Side-chain substitutions in a minibinder against a Coniochaeta hypersensitive response-inducing protein

The surface this binder covered on the hypersensitive response-inducing protein from Coniochaeta was a patch of beta strands with exposed leucines, a tyrosine and several asparagines, together with a neighboring loop carrying valine, proline, histidine and serines. The binder was a helical miniprotein of 70 residues. All structures, and all verdicts on whether a change helped, hurt or made no difference, were computed rather than measured.

Target sequence: MKSFALAALTILSAASAAPLETRQTSTEFDVTGFNAGCVPHSSLCYFNLNAAVSPSKSVVCSASALSYEVIPDLAPTACNDSSVSFSFTHVEGGADLEINWGYDAGRNLTGTHFIADSEIVWTNTQIPTGTVQAYDGPADFVIGDLQAIAVL

Starting binder sequence: GLSEEEFDRFERKFARFEEKFFLENGGKMTRALYRELMRRAEEKLPEYMEYFKKNLPSPKEFEDRFFANQ

Predicted complex (target, then binder):
Amino acid sequence: MKSFALAALTILSAASAAPLETRQTSTEFDVTGFNAGCVPHSSLCYFNLNAAVSPSKSVVCSASALSYEVIPDLAPTACNDSSVSFSFTHVEGGADLEINWGYDAGRNLTGTHFIADSEIVWTNTQIPTGTVQAYDGPADFVIGDLQAIAVL
Amino acid sequence: GLSEEEFDRFERKFARFEEKFFLENGGKMTRALYRELMRRAEEKLPEYMEYFKKNLPSPKEFEDRFFANQ
Repeated sequence: MKSFALAALTILSAASAAPLETRQTSTEFDVTGFNAGCVPHSSLCYFNLNAAVSPSKSVVCSASALSYEVIPDLAPTACNDSSVSFSFTHVEGGADLEINWGYDAGRNLTGTHFIADSEIVWTNTQIPTGTVQAYDGPADFVIGDLQAIAVL
Repeated sequence: GLSEEEFDRFERKFARFEEKFFLENGGKMTRALYRELMRRAEEKLPEYMEYFKKNLPSPKEFEDRFFANQ
């Protein structure tokens, strides 16, 4: 019982004698300038980051989302290069920031960085008093343990 | 100042105005779009915007954070 989707989504081990996808150009994504939060007294929240997905490819990722005071989930959103996208998903204890790079037709590298609840803080604005969420953790981090996914 | 009830009413109006503008522009907000939104808000909600501007300690710092990569 072997799903063709599973075989297409993993480097097929049944083709172990065939060329492997070991030629992806990155084993990690370098994130810099990660910034997320909500605009006080507004229905908008924002996400920004830079990602070096390989030594020779860097992208700028940004998004805005409708949410009042609370950083929302962000569905996969294309960066300034459409081969790279990112998402933000609340999970138990925090959130997962995911970056996906389609480095070749039907071939993706995906990395996920966990952001703990303690790194998302409530900030106060001055008068009128309002609190909104903002990310207060490291702006720079490395995403390792990338997963290679082949889609036929 | 505005009463709490008046402020809530203006804030809800601003939120709907902002939502409409955001959706009309493809669900995105660039620095240029944000400046246009604020210009239109000055026209549509002048009392709220005057109060809001007087009570924000550093609009430039917030704008720079919001649009850090633009």

The first mutant was L23K, in binder helix 1, where the leucine rested against target L66. The thing to know about L23K is that it left the predicted interaction about where it was. The lysine still touched L66, plausibly using its long hydrocarbon stem much as the leucine used its side chain, and binder Q70 picked up target S62. The starting design remained the running best.

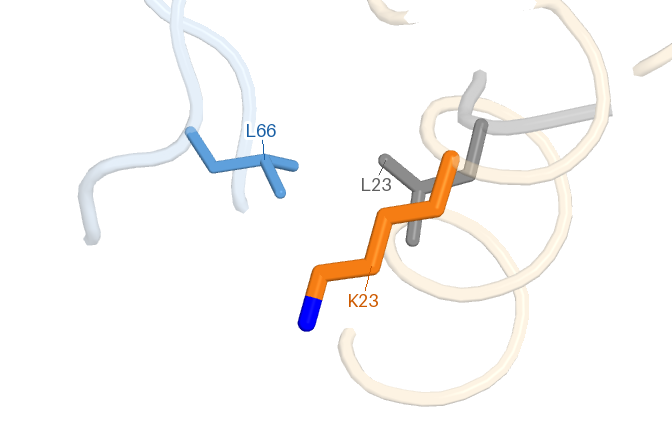
L23K beside target L66, with the old side chain in gray, the new one in orange and the target in blue. These views use one predicted model apiece and draw its polar contacts as dashes; the text counts only contacts that most of the models share.

Next came E18M with E19L, also in helix 1. E18 hydrogen-bonded to target S42 and S43, including the S43 backbone, and touched L44, while E19 lay against target L66. By the model's reckoning, this mutant was a weaker binder than the running best. It could not be placed reliably on the target. Methionine cannot reproduce a carboxylate's hydrogen bonds, which was a likely cause, though E19L may have contributed.

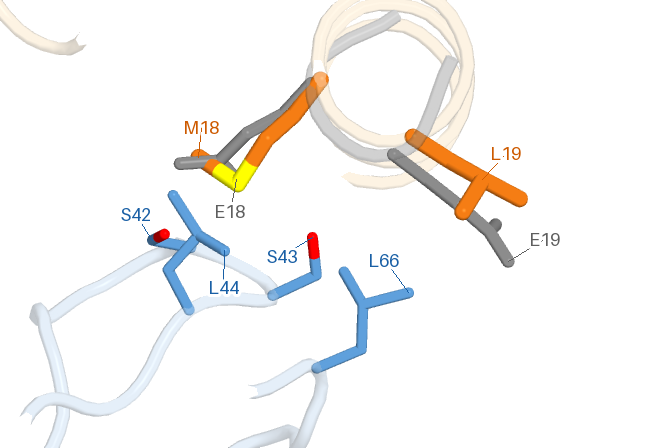
E18M and E19L laid onto the earlier pose, with target S42, S43, L44 and L66.

F22P was paired with F66W. In helix 1, F22 covered target L44, S64 and L66. In helix 4, F66 met target V39, L44 and Y46, and its backbone hydrogen-bonded to N48. This version of the binder was predicted to bind more weakly than the running best. No trustworthy pose emerged. Proline tends to break helices and tryptophan needs extra room, so either could have been responsible.

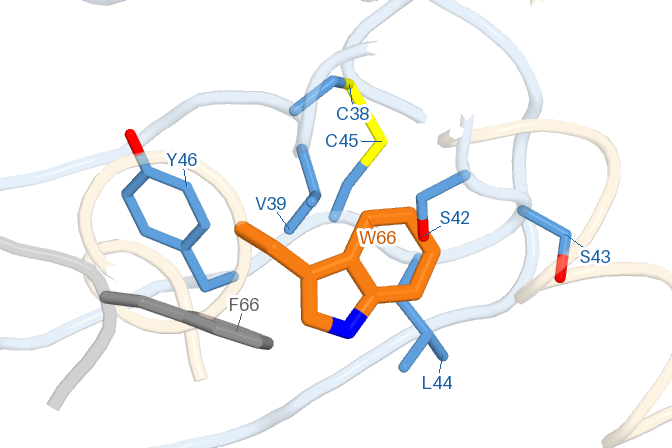
F66W laid onto the earlier pose, among target residues including V39, L44 and Y46.

A68P changed the binder's C-terminal loop, where the alanine only grazed target N35 and N48. The computed outcome for engagement of the target was an improvement, and this mutant became the running best. The proline settled against N48, although binder F66 lost touch with target L44. The ring probably added contact surface while restricting a flexible tail.

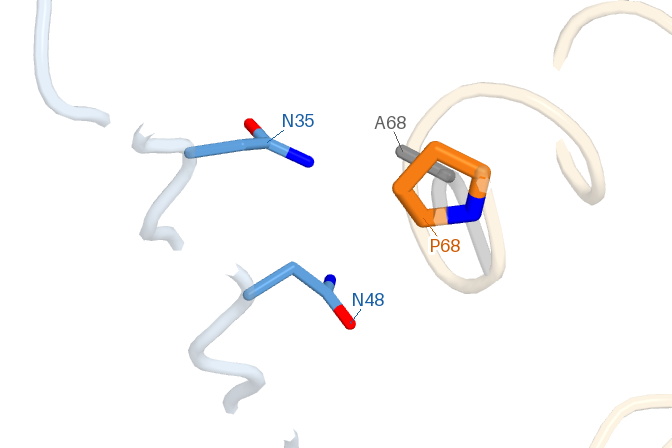
A68P with target N35 and N48.

On that background, F7W and F22L altered helix 1, where F7 touched target H41 and F22 spanned target L44, S64, A65 and L66. The main point about this pair is that it greatly weakened the modelled interaction. With no dependable pose, the cause was uncertain: leucine may have covered the strand patch too thinly, or tryptophan may have crowded H41.

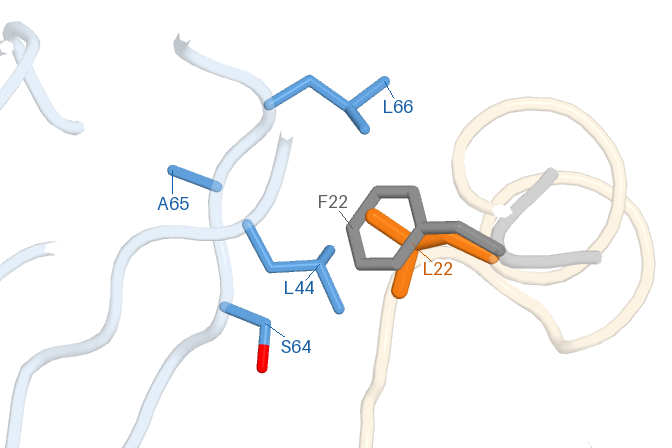
F22L with target L44, S64, A65 and L66.

N69H replaced a binder tail residue that leaned on target V60. As the model judged it, the mutant bound less well than the running best. The histidine kept the V60 contact and added a hydrogen bond to target N50, so the contacts did not explain the loss. In general, an exposed hydrogen bond competes with water and need not bring a net gain.

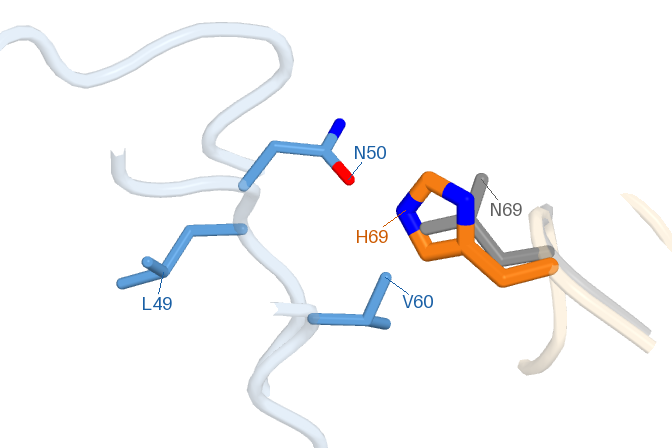
N69H with target L49, N50 and V60.

E18R changed only the binder glutamate that hydrogen-bonded to target S42 and S43. This mutant was predicted to be a far weaker binder than the running best, and it had no reliable placement. Glutamate accepts hydrogen bonds from hydroxyls and backbone NH groups, whereas arginine is a longer, positively charged donor. Together with the earlier E18M pair, this suggested that the serine loop suited a strong acceptor.

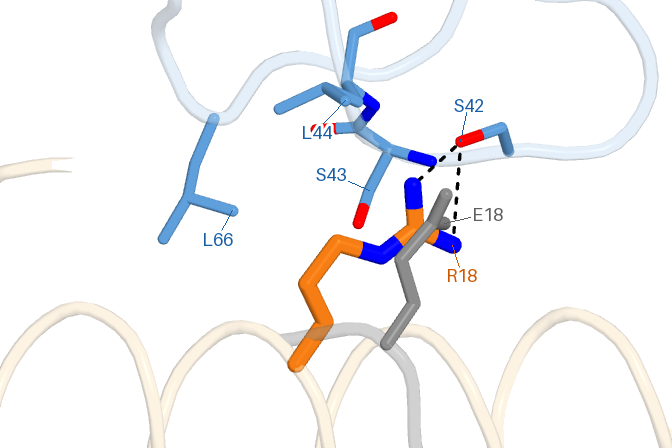
E18R with target S42, S43, L44 and L66.

P68Y exchanged the binder proline that sat against target N48. For engagement of the target, the predicted result was a loss. The tyrosine found no lasting contact, and binder R65 lost its backbone hydrogen bond to target N35. Binder P57 and F62 gained contacts with target V39 and L44, respectively, but these apparently did not make up for a less well seated tail.

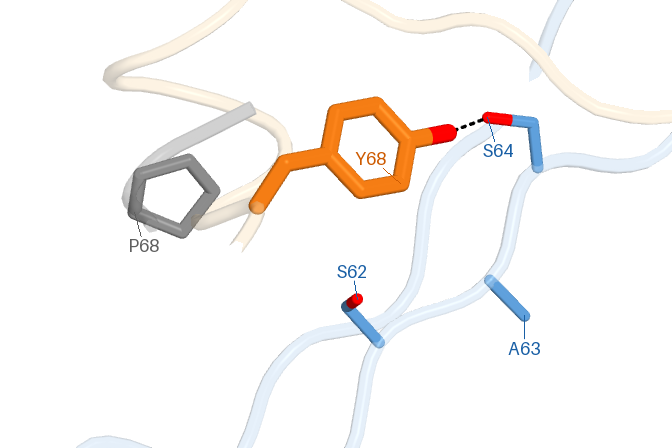
P68Y, with the old binder laid onto the new pose and target S62, A63 and S64 drawn.

F52R came with R65K. F52, in helix 3, had no steady contact with the target. R65, in helix 4, touched and hydrogen-bonded to target Y46, and its backbone bonded to target N35. What matters about this pair is that it strengthened the predicted interaction, so both substitutions joined A68P in the running best. R52 reached the backbone of target H41 with a hydrogen bond, while K65 kept the N35 bond and the Y46 packing but dropped the Y46 hydrogen bond. The new link to H41 seemed the likelier source of the gain, but neither substitution was tested alone.

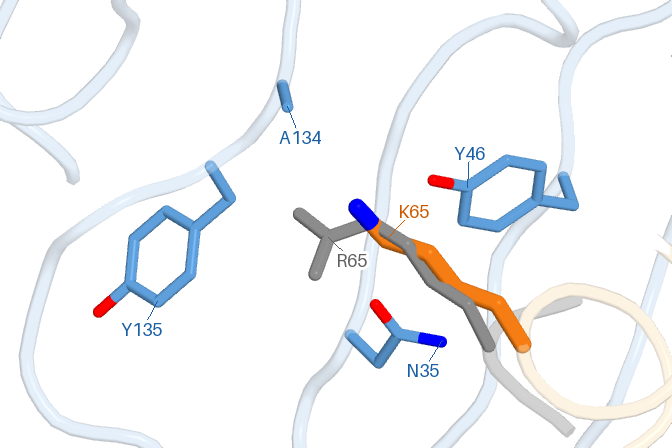
R65K with target N35, Y46, A134 and Y135.

P68D put an acid in place of the proline next to target N48. By the model's estimate, this was a weaker binder than the running best. The aspartate made no stable contact, and the backbone hydrogen bonds from binder K65 and F66 to target N35 and N48 disappeared, despite some new packing nearby. As with tyrosine, the inference was that proline helped hold the preceding backbone in position.

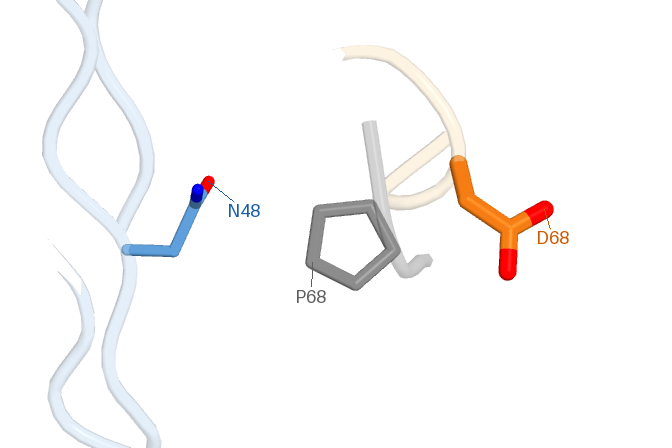
P68D with target N48.

F22M and F66Y were then combined. F22 lay across target L44, S64, A65 and L66, and F66 touched target V39 and Y46 while its backbone bonded to N48. The mutant was computed to bind far more weakly than the running best. M22 kept only the leucines. Y66 kept its packing but lost the N48 bond, and the bond from binder K65 to target N35 went too. Thinner coverage at 22 and a poorly accommodated hydroxyl at 66 were both plausible causes.

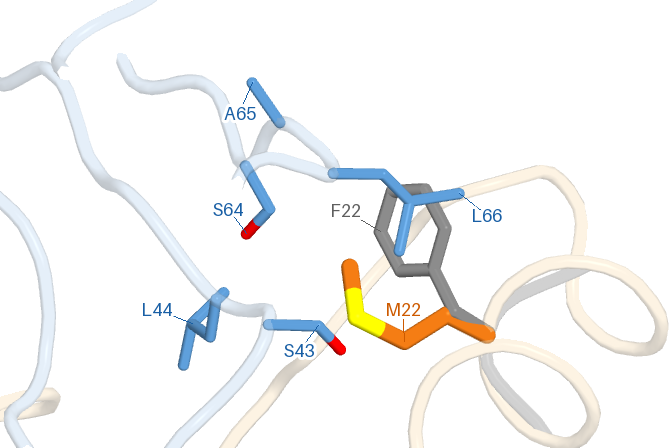
F22M with target S43, L44, S64, A65 and L66.

F22V changed the same phenylalanine over the target's leucine patch, alongside P57H at a binder loop residue that just brushed target Q126. The modelled outcome for target engagement was a large loss. No convincing pose was found. Valine is short and a poor helix former, which could account for it, although removing the loop proline might also have mattered.

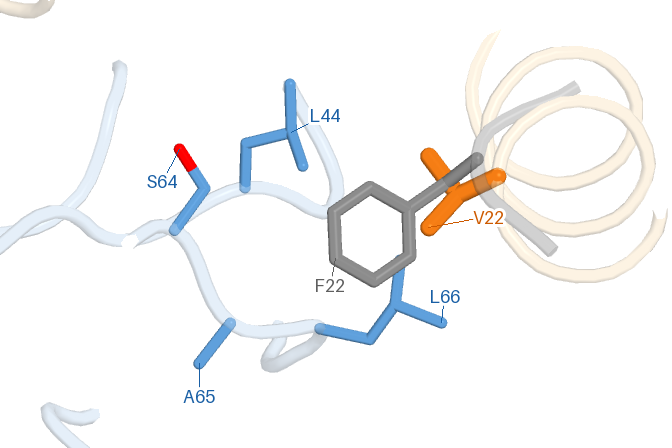
F22V with target L44, S64, A65 and L66.

F7H and F22Q made two helix 1 positions more polar. F7 had rested on target H41 and P128, and F22 on the patch around target L44 and L66. The upshot of this pair was a weaker predicted interaction. H7 only skimmed target I127, while Q22 touched L66 and hydrogen-bonded to target S43 and the A65 backbone. The pose shifted, and binder E18 lost a hydrogen bond to S43. The new polar contacts seemed a poor trade for aromatic packing.

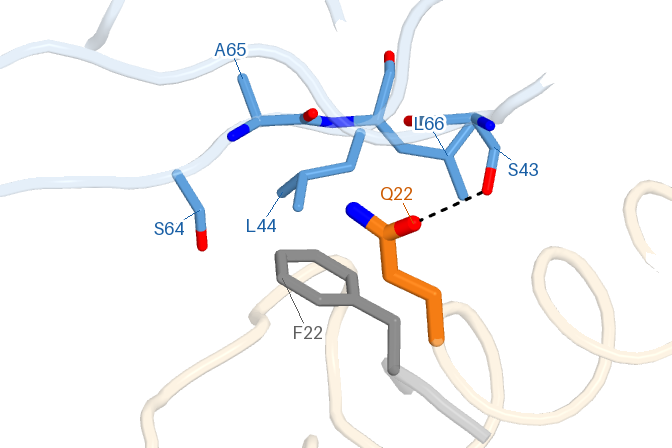
F22Q with target S43, L44, S64, A65 and L66.

P57N and N69A both fell in binder loops, where P57 lightly touched target Q126 and N69 met target V60. In the model's assessment, this mutant was a much weaker binder than the running best. Neither new residue held a contact. Binder L23 came off target L66, and binder Y51 engaged target H41 as binder L56 left it. Losing V60 and loosening a loop may each have played a part.

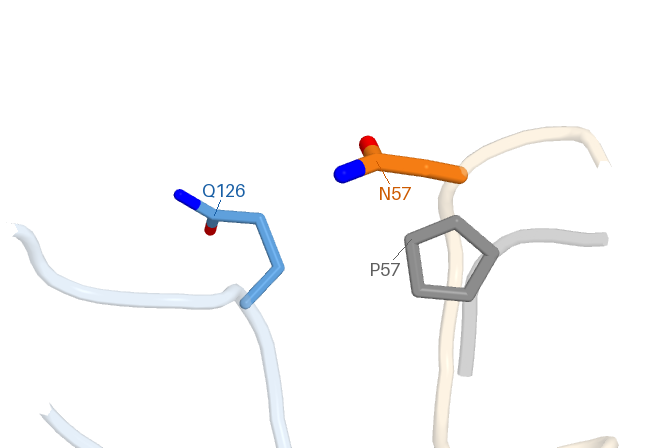
P57N with target Q126.

A15L was combined with F66M. A15, in helix 1, made only a backbone hydrogen bond to target S43, while F66 sat on target V39 and Y46 with its backbone bonded to N48. This mutant was predicted to be a far stronger binder than the running best, and both substitutions were carried forward. L15 packed against target S42, S43 and Y68, and M66 preserved the phenylalanine's contacts. Binder Y51 and F62 also gained target P128 and V39, respectively. Leucine probably filled space that alanine left empty, and flexible methionine may have let helix 4 settle, but their shares could not be separated.

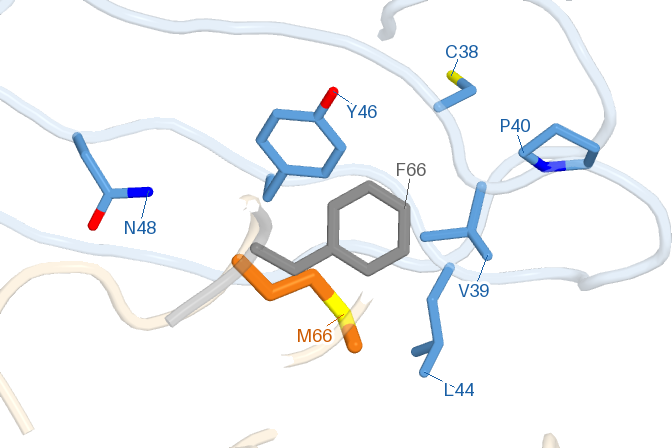
F66M among target residues including V39, Y46 and N48.

L15I changed that new leucine on target S42, S43 and Y68, and N55F changed a helix 3 residue at the fringe of target I127 and P128. The predicted outcome for engagement was essentially no change, so the running best stood. I15 retained S42 and Y68, and F55 stayed as marginal as the asparagine. Position 15 apparently accepted either branched hydrophobic side chain.

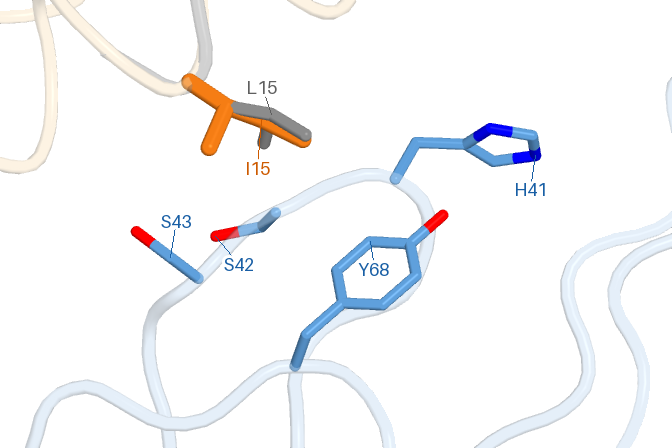
L15I with target H41, S42, S43 and Y68.

F14G went in with M66E. F14, in helix 1, scarcely reached target H41, and M66 lay on target V39 and Y46. The thing to note about this pair is that it sharply weakened the computed interaction. E66 kept Y46 and the backbone bond to target N48 but lost V39. Binder F7 and Y51 left target P128, and binder Y34 left target L44. A charge probably suited the nonpolar V39 poorly, and glycine may have destabilized helix 1.

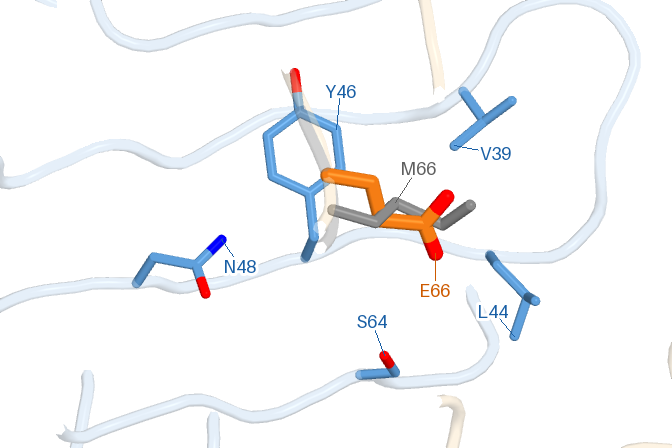
M66E with target V39, L44, Y46, N48 and S64.

K28E, at a binder loop position with no regular target contact, accompanied F62Y in helix 4, where the ring covered target V39 and P40. By the model's reckoning, the mutant was about as good a binder as the running best, which was retained. E28 likewise held no contact and Y62 kept the same partners, suggesting room for a hydroxyl there.

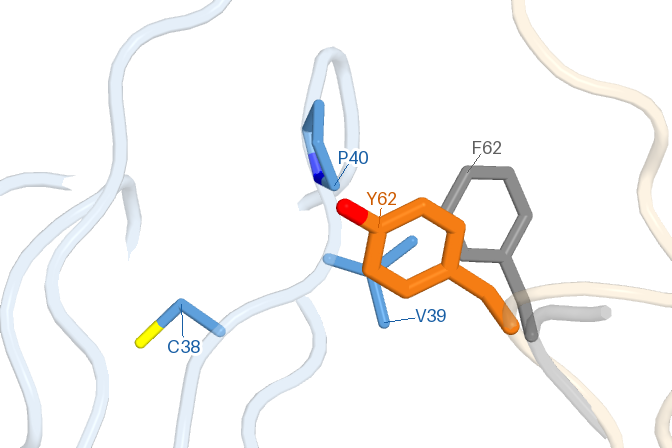
F62Y with target C38, V39 and P40.

M29V and N69T replaced binder loop residues that touched target L44 and V60, respectively. This mutant was expected to bind less strongly than the running best. V29 kept L44 and added target S64, but T69 lost V60, and binder E18 gave up a hydrogen bond to target S43. Either substitution could have contributed, though every mutant that replaced N69 had fared worse.

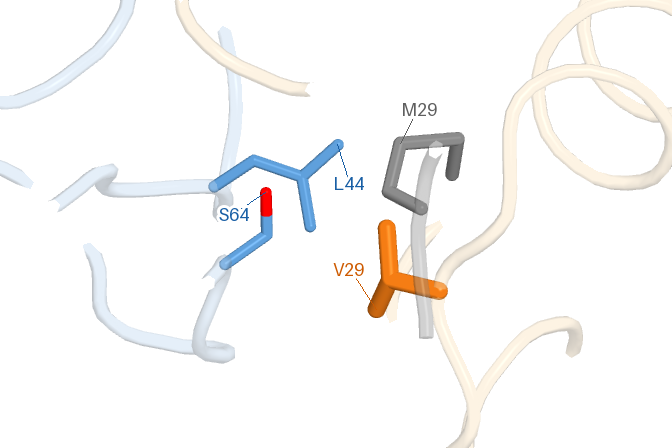
M29V with target L44 and S64.

The best design overall carried A15L, F52R, R65K, F66M and A68P. It ranked far above the start in predicted binding, and its interface was modelled with confidence.

Final binder sequence: GLSEEEFDRFERKFLRFEEKFFLENGGKMTRALYRELMRRAEEKLPEYMEYRKKNLPSPKEFEDKMFPNQ

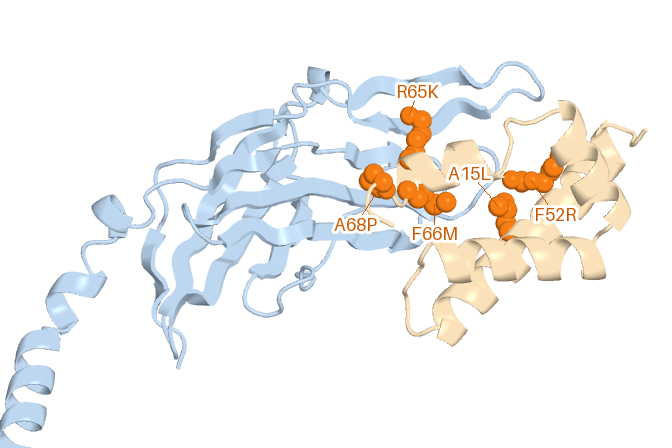
The final complex, with the target in pale blue, the binder in pale orange and the side chains that differ from the start as orange spheres.

For this target, the predictions favored a first helix with glutamate at 18 to hydrogen-bond to target S42 and S43, phenylalanine at 22 across target L44 through its neighbors S64, A65 and L66, and leucine or isoleucine at 15 against target S42 and Y68. Around target H41, the best design placed binder F7 and E11, plus an arginine at 52 that reached the backbone. In helix 4 and the tail, the predictions favored an aromatic ring at 62 over target V39 and P40, methionine at 66 on target V39 and Y46, proline at 68 and asparagine at 69, with the backbone hydrogen bonds to target N35 and N48 intact.

Single substitutions argued against arginine at binder position 18, tyrosine or aspartate at 68, and histidine at 69. Paired substitutions, where blame was less certain, argued against replacing binder F7 or F22, putting glycine or proline in helix 1, or placing tryptophan, tyrosine or glutamate at 66. Binder positions 23, 28 and 55 appeared to tolerate the changes tried, with no predicted gain.